An isoleucine on a strand, beside a histidine and just past a proline-rich loop, marks the binding site on this target, an N-acetyltransferase domain-containing protein from Chlamydiia. The binder is a 76-residue minibinder that meets it with two helices. Every structure and binding effect described here is predicted by computer, and none is measured in the laboratory.

Target sequence: MNMTISKASLDDWQTVQNLARFYVYDMARYCGFLPGWETPPNGLYTCDDLSSYFTDSDRYSFLIKVDHELAGFVLINKVGSIPEVDWNMGEFFVISKFQGKGVGRTAAEQIFMQFPGLWEVMQIPENKGAIAFWNKVIQRYTNGHFMHTQTLIPKPIAHIMEVLRFDSLLNFNHL

Starting binder: SEVDDYFDALEWLLEMIDTAKGEARAYYFRLYERVLELLEKEIENLSGSSRSRARELFEYYRDRYEEEKERFPGEY

A model of the two together, with the target as the first chain:
């Protein structure tokens, strides 16, 4: 199994937007009983418009492939819970077929290495799968040198996010 | 201010509690409680008159939480 991660272009926007519907479907397994997560009346899951990850200079998008087959995407931005954050994992998705095979871990580690600095990864508290995944990946990547906190996202719909914060280049072991 | 964002969220949640039904209302009650918990921690990071003023407003929203539970028994 050969995983690659490559910079996406504007030509990939619609592909990522289409794939994001299944990302929302997967999250609904844990989040689907929360307000606003109802099954669409027409049966068509949708995701918010992701075009800014393909047009904005402070946003970055990547395709994950396994043996040349599309397997997911990574979308990163620079908007964390505090102004010191260099990188925030905006959206991260591995399609169900390739889950539980190390694809997500390998992709995340490559992204953290490629984008050095202070990282945040946020999780919806009800998304137990994402919480377990990110805690395990980041514990391993940092050798336990990370901070766990919570933050309020006040608008447009108020909610709480779990936050993992770490320096991708350094242990948080310094003077 | 970040503390103001918490108070804005609590006001919004009071509106959601008032208009929602069933499991959605129960979720908004739980979220309100979580916001209060985080807000209390944020207030501890303030000092002087800012902390005193924030604490008074916090008590108001904590009292409102208990009042709303009385309005909607079994829905939290």
């Amino acid at each position: 199994m050969n995983m690659t991660i490559s910079k996406a272009s504007l030509d990939d926007w619609q592909t990522v937007q289409n794939l994001a519907r299944f990302y929302v479907y997967d999250m609904a397994r844990y989040c689907g009983f929360l307000p606003g997560w109802e099954t669409p009346p027409n049966g068509l899951y949708t995701c918010d418009d992701l075009s800014s990850y393909f047009t904005d200079s402070d946003r970055y998008s990547f395709l994950i492939k396994v043996d040349h087959e599309l397997a997911g995407f990574v979308l990163i931005n620079k908007v964390g819970s505090i102004p010191e954050v260099d990188w925030n994992m905006g959206e991260f998705f591995v399609i169900s077929k390739f889950q539980g095979k190390g694809v997500g871990r390998t992709a995340a580690e490559q992204i953290f290495m490629q984008f050095p600095g202070l990282w945040e990864v946020m999780q919806i508290p009800e998304n137990k799968g994402a919480i377990a995944f990110w805690n395990k990946v980041i514990q391993r990547y940092t050798n336990g040198h990370f901070m766990h906190t919570q933050t309020l996202i006040p608008k447009p719909i108020a909610h709480i996010m779990e936050v993992l914060r770490f320096d991708s280049l350094l242990n948080f072991n310094h003077l | 201010s970040e503390v103001d964002d918490y108070f804005d969220a609590l006001e919004w949640l009071l509106e959601m509690i008032d208009t929602a039904k069933g499991e959605a209302r129960a979720y908004y009650f739980r979220l309100y409680e979580r916001v209060l918990e985080l807000l209390e921690k944020e207030i501890e990071n303030l000092s002087g008159s800012s902390r005193s003023r924030a604490r008074e407003l916090f008590e108001y929203y904590r009292d409102r939480y208990e009042e709303e539970k009385e309005r909607f028994p079994g829905e939290y």

At the outset, the binder's first helix lies along target Leu152, Pro154, Ile157 and Ala158. Its second helix spans target Leu34 and Pro35 in another loop and the strand residues Gln150, His159 and Ile160. All mutations are in the binder, and each design is compared with its parent, the best design so far.

## Design 1: positions 31 and 38

Phenylalanine in place of Leu31 and glutamine in place of Leu38 are predicted to diminish binding sharply. In the parent, these second-helix leucines share target Ile160, with Leu31 also touching His159 and Leu38 touching Gln150. No reliable pose emerges for the variant, perhaps because a rigid ring and a polar amide fit this nonpolar contact poorly.

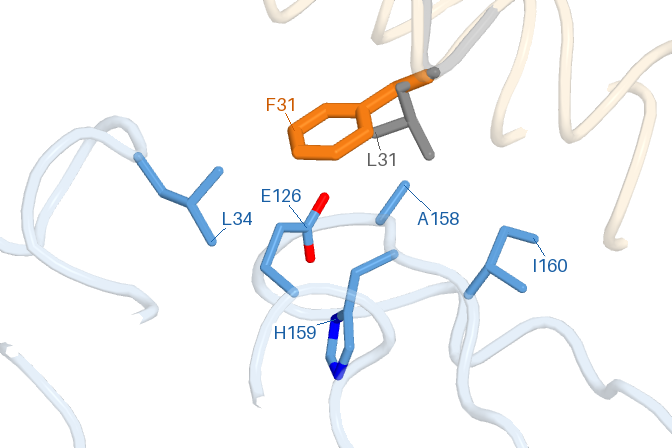
Phenylalanine in place of Leu31, overlaid on the parent pose near target His159 and Ile160, with the old side chain gray, the new one orange and target residues blue. Here and below, any dashes link polar atoms that lie close in one sampled model; the discussion ignores those that don't recur across predictions.

## Design 2: positions 24 and 34

With leucine in place of Ala24 and serine in place of Arg34, predicted binding is essentially unchanged, and the parent stays. Leu24 rests on target Pro35, which alanine only grazes. Serine gives up arginine's salt bridge to target Glu162 and most of its contact with Ile160. Either the effects cancel or neither matters much.

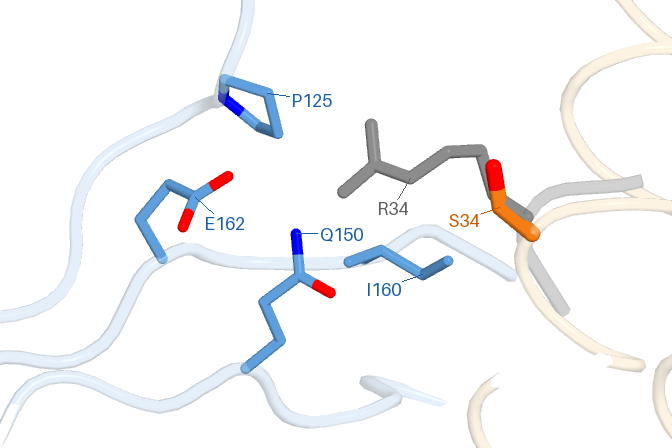
Serine in place of Arg34, near target Ile160 and Glu162.

## Design 3: positions 12, 34 and 38

Arginine in place of Trp12, leucine in place of Arg34 and threonine in place of Leu38 give a large predicted loss. The binder no longer docks convincingly. Its first helix loses the broad ring that covers target Ile157 and Ala158, while both second-helix mutations alter the packing on Ile160, so the cause may lie in either helix.

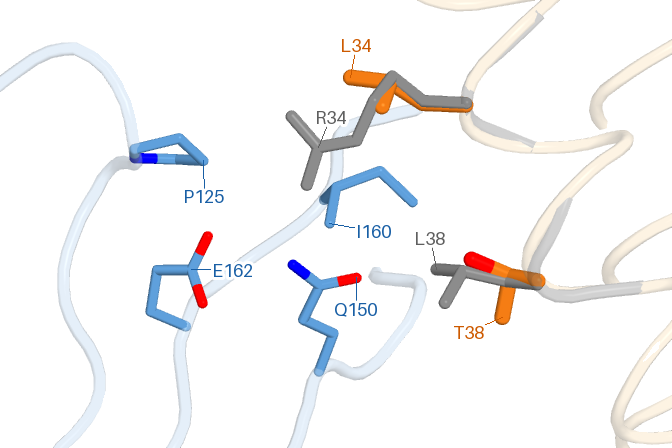
Leucine in place of Arg34 and threonine in place of Leu38, overlaid on the parent pose near target Gln150 and Ile160.

## Design 4: positions 27 and 31

The design with phenylalanine in place of Tyr27 and methionine in place of Leu31 ranks far lower. The parent's tyrosine lies against target Leu34 and Pro35, and its leucine against His159 and Ile160. Both replacements are conservative, yet the pose becomes uncertain, suggesting that hydrophobicity alone is not enough here.

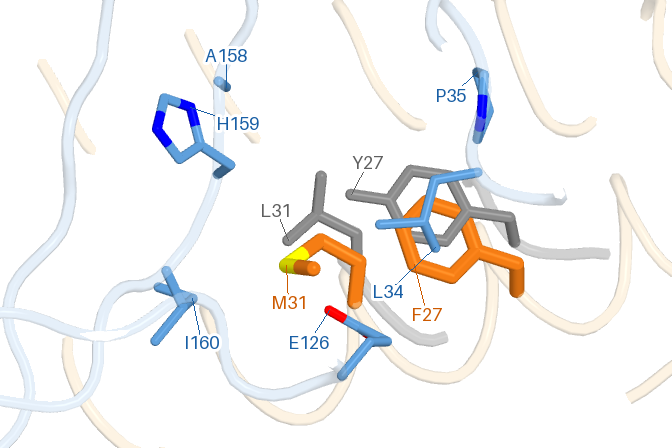
Phenylalanine in place of Tyr27 and methionine in place of Leu31, near target Leu34, Pro35 and His159.

## Design 5: positions 27 and 31

Asparagine in place of Tyr27 and serine in place of Leu31 are computed to be strongly unfavorable. No dependable complex is found. These short polar side chains probably cannot cover target Leu34, Pro35 and Ile160 as the originals do.

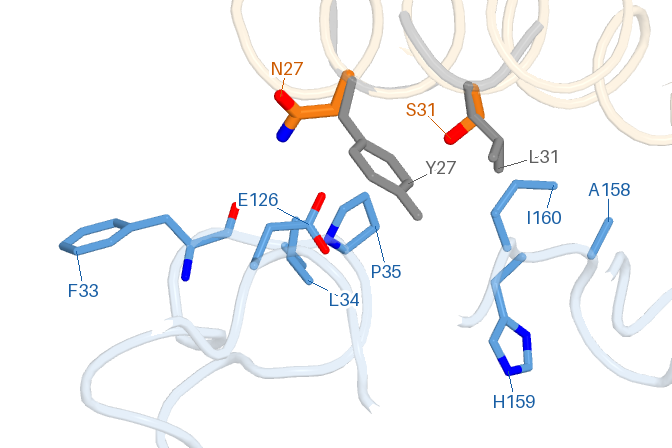
Asparagine in place of Tyr27 and serine in place of Leu31, overlaid on the parent pose near target Leu34 and Ile160.

## Design 6: positions 34 and 35

A large predicted loss follows from tyrosine in place of Arg34 and phenylalanine in place of Val35. In the parent, the arginine lies across target Ile160 and the valine just brushes Leu152 and Ile160. The variant has no settled pose, possibly because two adjacent rings crowd the target's strands.

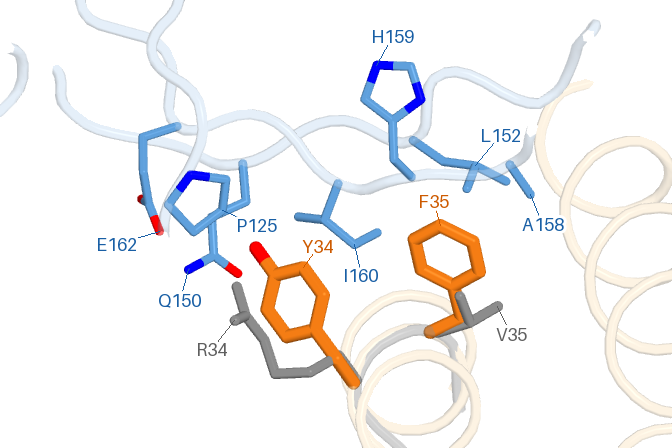
Tyrosine in place of Arg34 and phenylalanine in place of Val35, overlaid on the parent pose near target Leu152 and Ile160.

## Design 7: positions 5, 24 and 31

Glutamine in place of Asp5, serine in place of Ala24 and phenylalanine in place of Leu31 rank far lower. The parent's Asp5 touches target Pro154 and its Ala24 hardly reaches Pro35, but the variant cannot be placed reliably. Phe31 recurs from design 1, which makes it a suspect without isolating it.

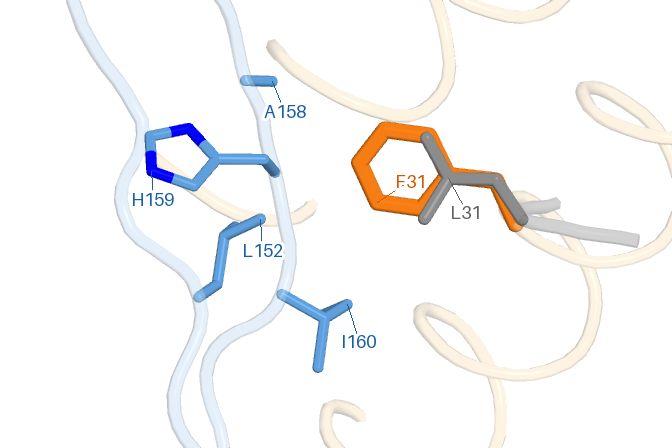
Phenylalanine in place of Leu31, near target Ala158, His159 and Ile160.

## Design 8: position 27

Histidine in place of Tyr27 is predicted to diminish binding. The smaller, more polar ring keeps its contact with target Pro35 but loses Leu34. Since this is the only mutation, it suggests that covering both loop residues is valuable.

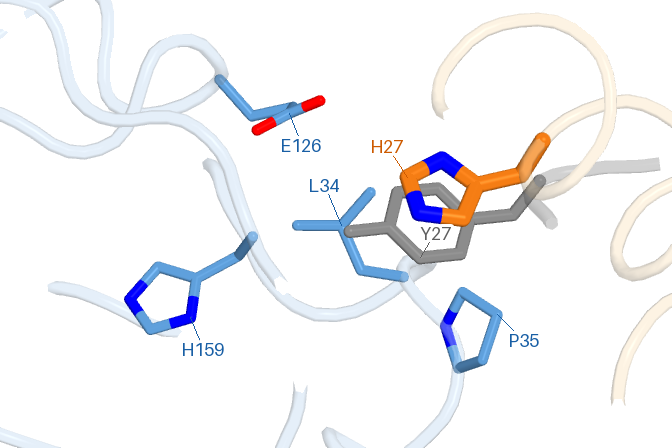
Histidine in place of Tyr27, near target Leu34 and Pro35.

## Design 9: positions 2, 5 and 27

Together, tyrosine in place of Glu2, asparagine in place of Asp5 and phenylalanine in place of Tyr27 are computed to be unfavorable. Position 2 trades a glancing contact with target Ser81 for one with Thr151. Asn5 keeps target Pro154, Phe27 keeps Leu34 and Pro35, and binder Arg34 adds a hydrogen bond to target Gln150. These contacts do not explain the loss, though the intact pose casts suspicion on Met31 in design 4.

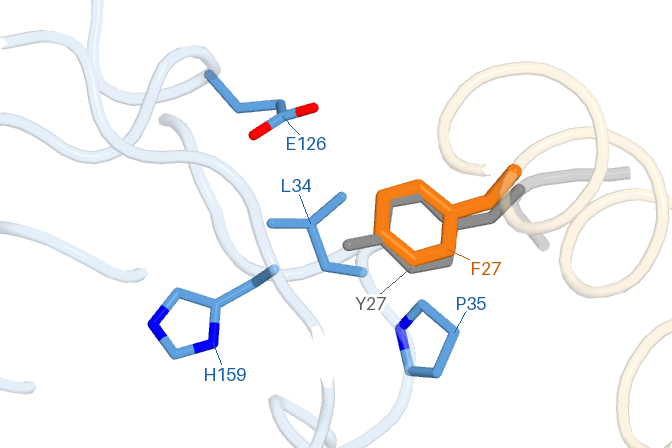
Phenylalanine in place of Tyr27, near target Leu34 and Pro35.

## Design 10: positions 2, 6 and 9

Tyrosine in place of Glu2, asparagine in place of Tyr6 and proline in place of Ala9 bring a steep predicted loss. The parent's Tyr6 and Ala9 both sit against target Leu152, whereas the variant's placement is unresolved. Asparagine offers little nonpolar surface, and proline, lacking a backbone amide hydrogen, may distort the first helix.

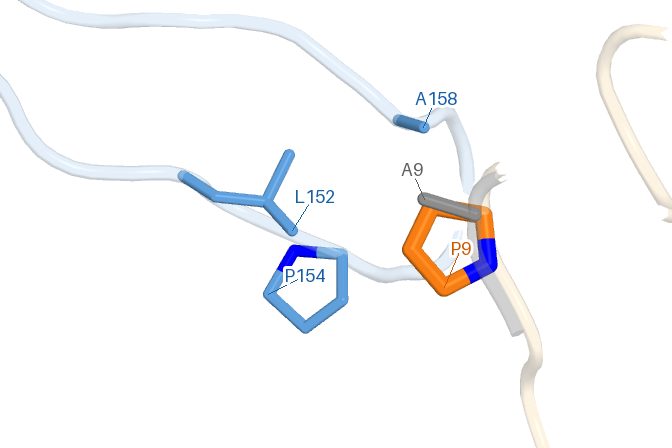
Proline in place of Ala9, overlaid on the parent pose near target Leu152 and Pro154.

## Design 11: position 28

On its own, glutamate in place of Tyr28 ranks far lower. The tyrosine lies against target Pro35, and without it no credible pose is found. Aromatic faces pair well with proline rings, and a charged carboxylate is probably a poor substitute.

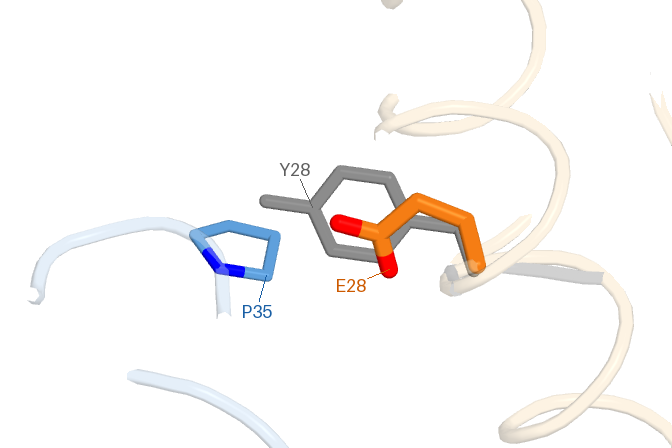
Glutamate in place of Tyr28, overlaid on the parent pose near target Pro35.

## Design 12: positions 34 and 38

Lysine in place of Arg34 and proline in place of Leu38 are predicted to diminish binding greatly. Both original residues touch target Ile160, and the variant has no trustworthy pose. Lysine preserves the charge, so a proline disrupting the second helix is the likelier cause.

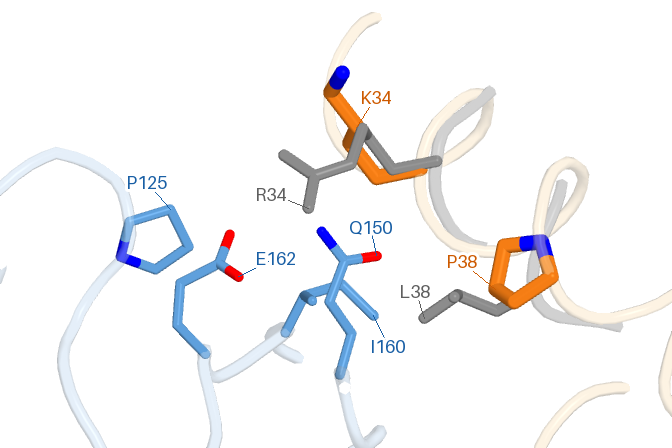
Lysine in place of Arg34 and proline in place of Leu38, overlaid on the parent pose near target Gln150 and Ile160.

## Design 13: position 13

Isoleucine in place of Leu13 is predicted to boost binding, and this design becomes the parent. Neither side chain touches the target consistently. Elsewhere, binder Arg34 gains a hydrogen bond to target Gln150, and binder Leu38 leaves target Ile160. The branched isoleucine may adjust how the helices sit, but the contacts offer no direct explanation.

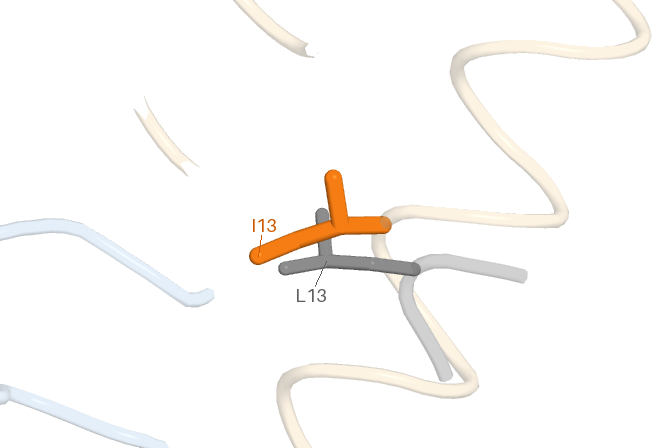
Isoleucine in place of Leu13, with no target residue near enough to draw.

## Design 14: positions 1, 8 and 16

Methionine in place of Ser1, glutamate in place of Asp8 and glutamine in place of Met16 yield a predicted gain, and all three are carried forward. Met1 reaches target Leu152 and Pro154, where serine has no lasting contact. Glu8, one carbon longer than aspartate, turns a marginal contact with target Lys155 into a salt bridge. Position 16 stays off the interface, while binder Ile13 and Val35 settle onto target Ala158 and Leu152, respectively. No single mutation can take the credit.

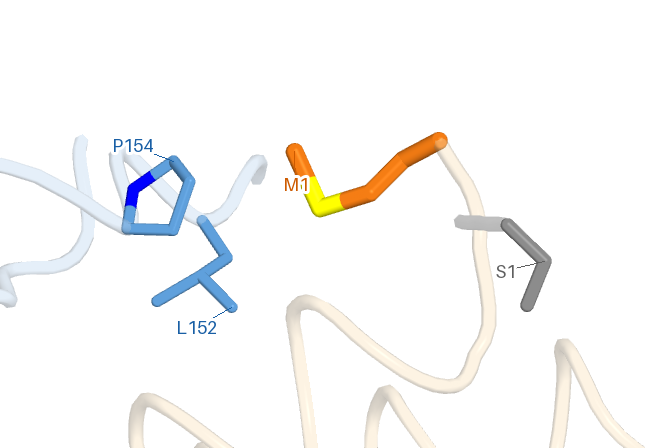
Methionine in place of Ser1, near target Leu152 and Pro154, with the parent overlaid on the new pose.

## Design 15: positions 8, 27 and 31

Proline in place of Glu8, leucine in place of Tyr27 and isoleucine in place of Leu31 are computed to be highly unfavorable. No clear docking arrangement remains. Proline removes the charge paired with target Lys155 and may bend the helix. The other mutations remove the ring now lying on target Phe33 and Leu34 and reshape the side chain facing His159 and Ile160.

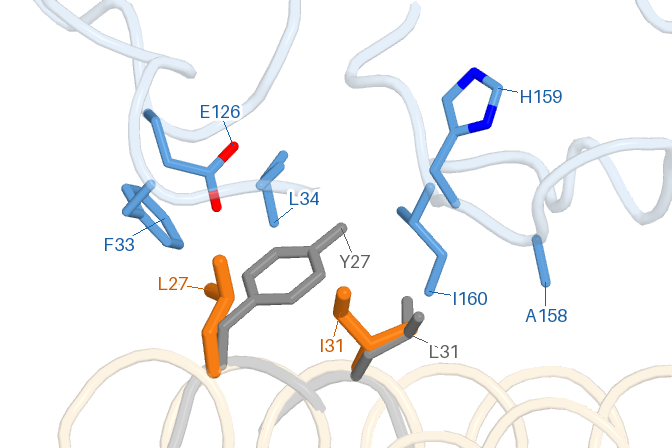
Leucine in place of Tyr27 and isoleucine in place of Leu31, overlaid on the parent pose near target Phe33, Leu34 and Ile160.

## Design 16: positions 12, 27 and 28

With tyrosine in place of Trp12 and phenylalanine in place of both Tyr27 and Tyr28, the design ranks far lower. Tyr12 still covers target Ile157 and Ala158, Phe27 shifts from Phe33 toward Pro35 while keeping Leu34, and Phe28 meets Pro35 more closely. However, binder Ile13 and Val35 lose target Ala158 and Leu152. Ring size or the missing hydroxyls may matter, though the contacts only partly explain so large a loss.

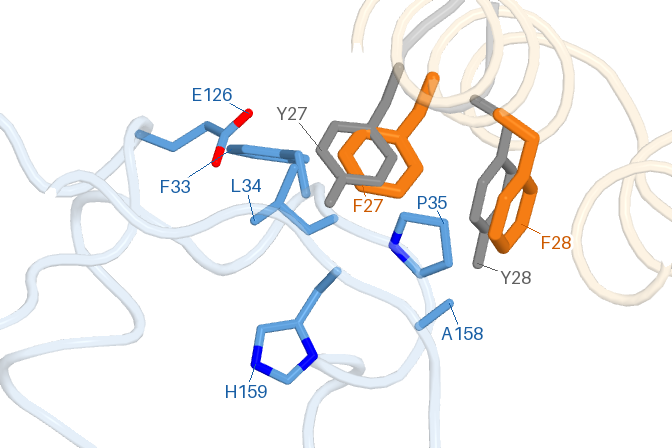
Phenylalanine in place of Tyr27 and Tyr28, near target Phe33, Leu34 and Pro35.

## Design 17: positions 23, 28 and 34

The combination of leucine in place of Glu23, tryptophan in place of Tyr28 and threonine in place of Arg34 gives a large predicted loss. Trp28 presses on target Pro35 and Thr34 keeps Ile160, but binder positions 23 and 27 lose target Phe33, and binder Asp5 loses Pro154. Binder Tyr27, Leu31 and Leu38 pick up target Pro35, Ala158 and Gln150, respectively. The binder seems to shift, though why that costs so much is unclear.

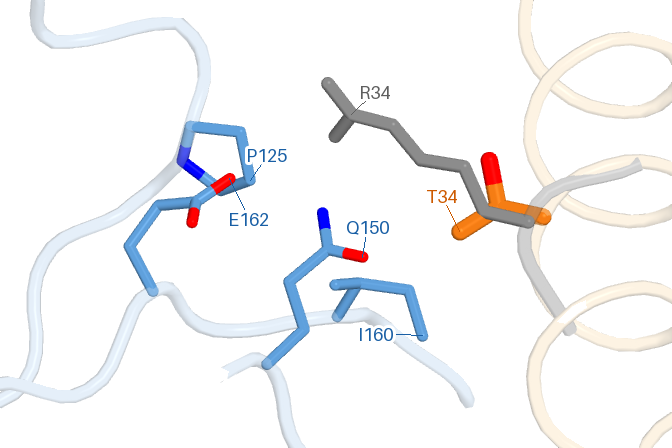
Threonine in place of Arg34, near target Gln150, Ile160 and Glu162.

## Design 18: positions 24 and 29

Tyrosine in place of Ala24 and leucine in place of Phe29 rank higher, and both are kept. Where alanine only skims target Phe33, tyrosine lies against Leu34, Pro35 and Glu38 and forms a hydrogen bond with that glutamate. Binder Tyr27 regains target Pro35, while it and binder Glu23 let go of target Phe33. Position 29 has no stable target contact before or after, so Tyr24 is the likelier contributor, although it is not tested alone.

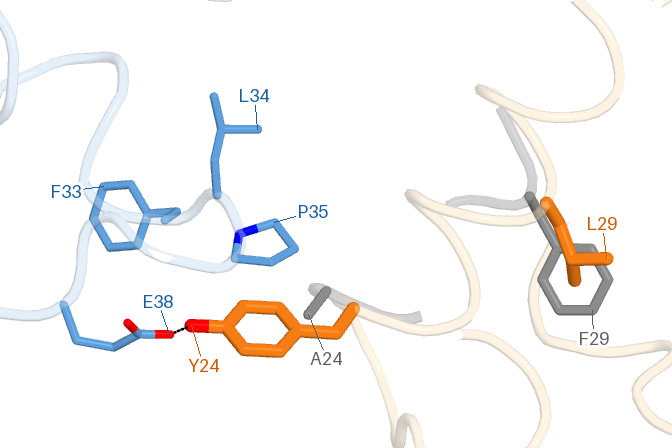
Tyrosine in place of Ala24 and leucine in place of Phe29, with target Phe33, Leu34, Pro35 and Glu38.

## What the target wants

Design 18 is the best overall, ranking far higher than the start with a confidently predicted interface. It carries Met1, Glu8, Ile13, Gln16, Tyr24 and Leu29.

Final binder: MEVDDYFEALEWILEQIDTAKGEYRAYYLRLYERVLELLEKEIENLSGSSRSRARELFEYYRDRYEEEKERFPGEY

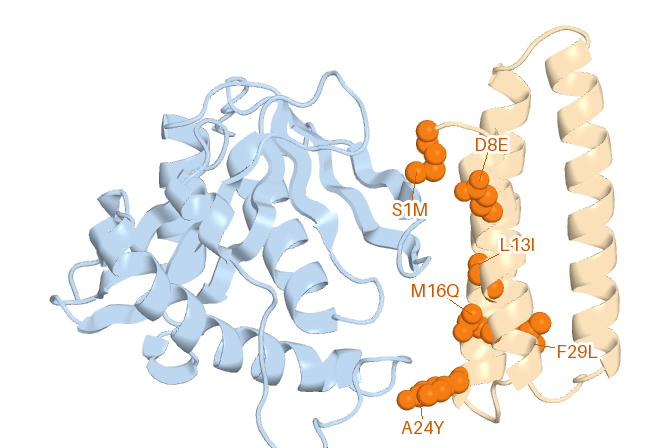
The final complex, with the target pale blue, the binder pale orange and the mutated side chains as orange spheres.

The predictions favor tyrosines at binder positions 24, 27 and 28 around the target's Leu34–Pro35 loop, with Tyr24 also supplying a hydrogen bond to target Glu38. Along the first helix, they favor largely nonpolar cover: binder Met1, Tyr6 and Ala9 on target Leu152, and binder Trp12 and Ile13 over the target's Ile157–Ala158 stretch. Beside these, a glutamate at position 8 reaches target Lys155.

Against the target's strands, the favored binder residues are Leu31 on His159, Val35 on Leu152 and Leu38 on Thr151. Every design replacing one of these three loses its predicted pose, though always alongside other mutations. Binder Arg34 contacts target Gln150 and Ile160, but its initial salt bridge appears dispensable.

The predictions argue against histidine at position 27 and glutamate at position 28. Less directly, they disfavor prolines within the helices, polar replacements for the interface leucines and extra bulk at positions 31 and 35.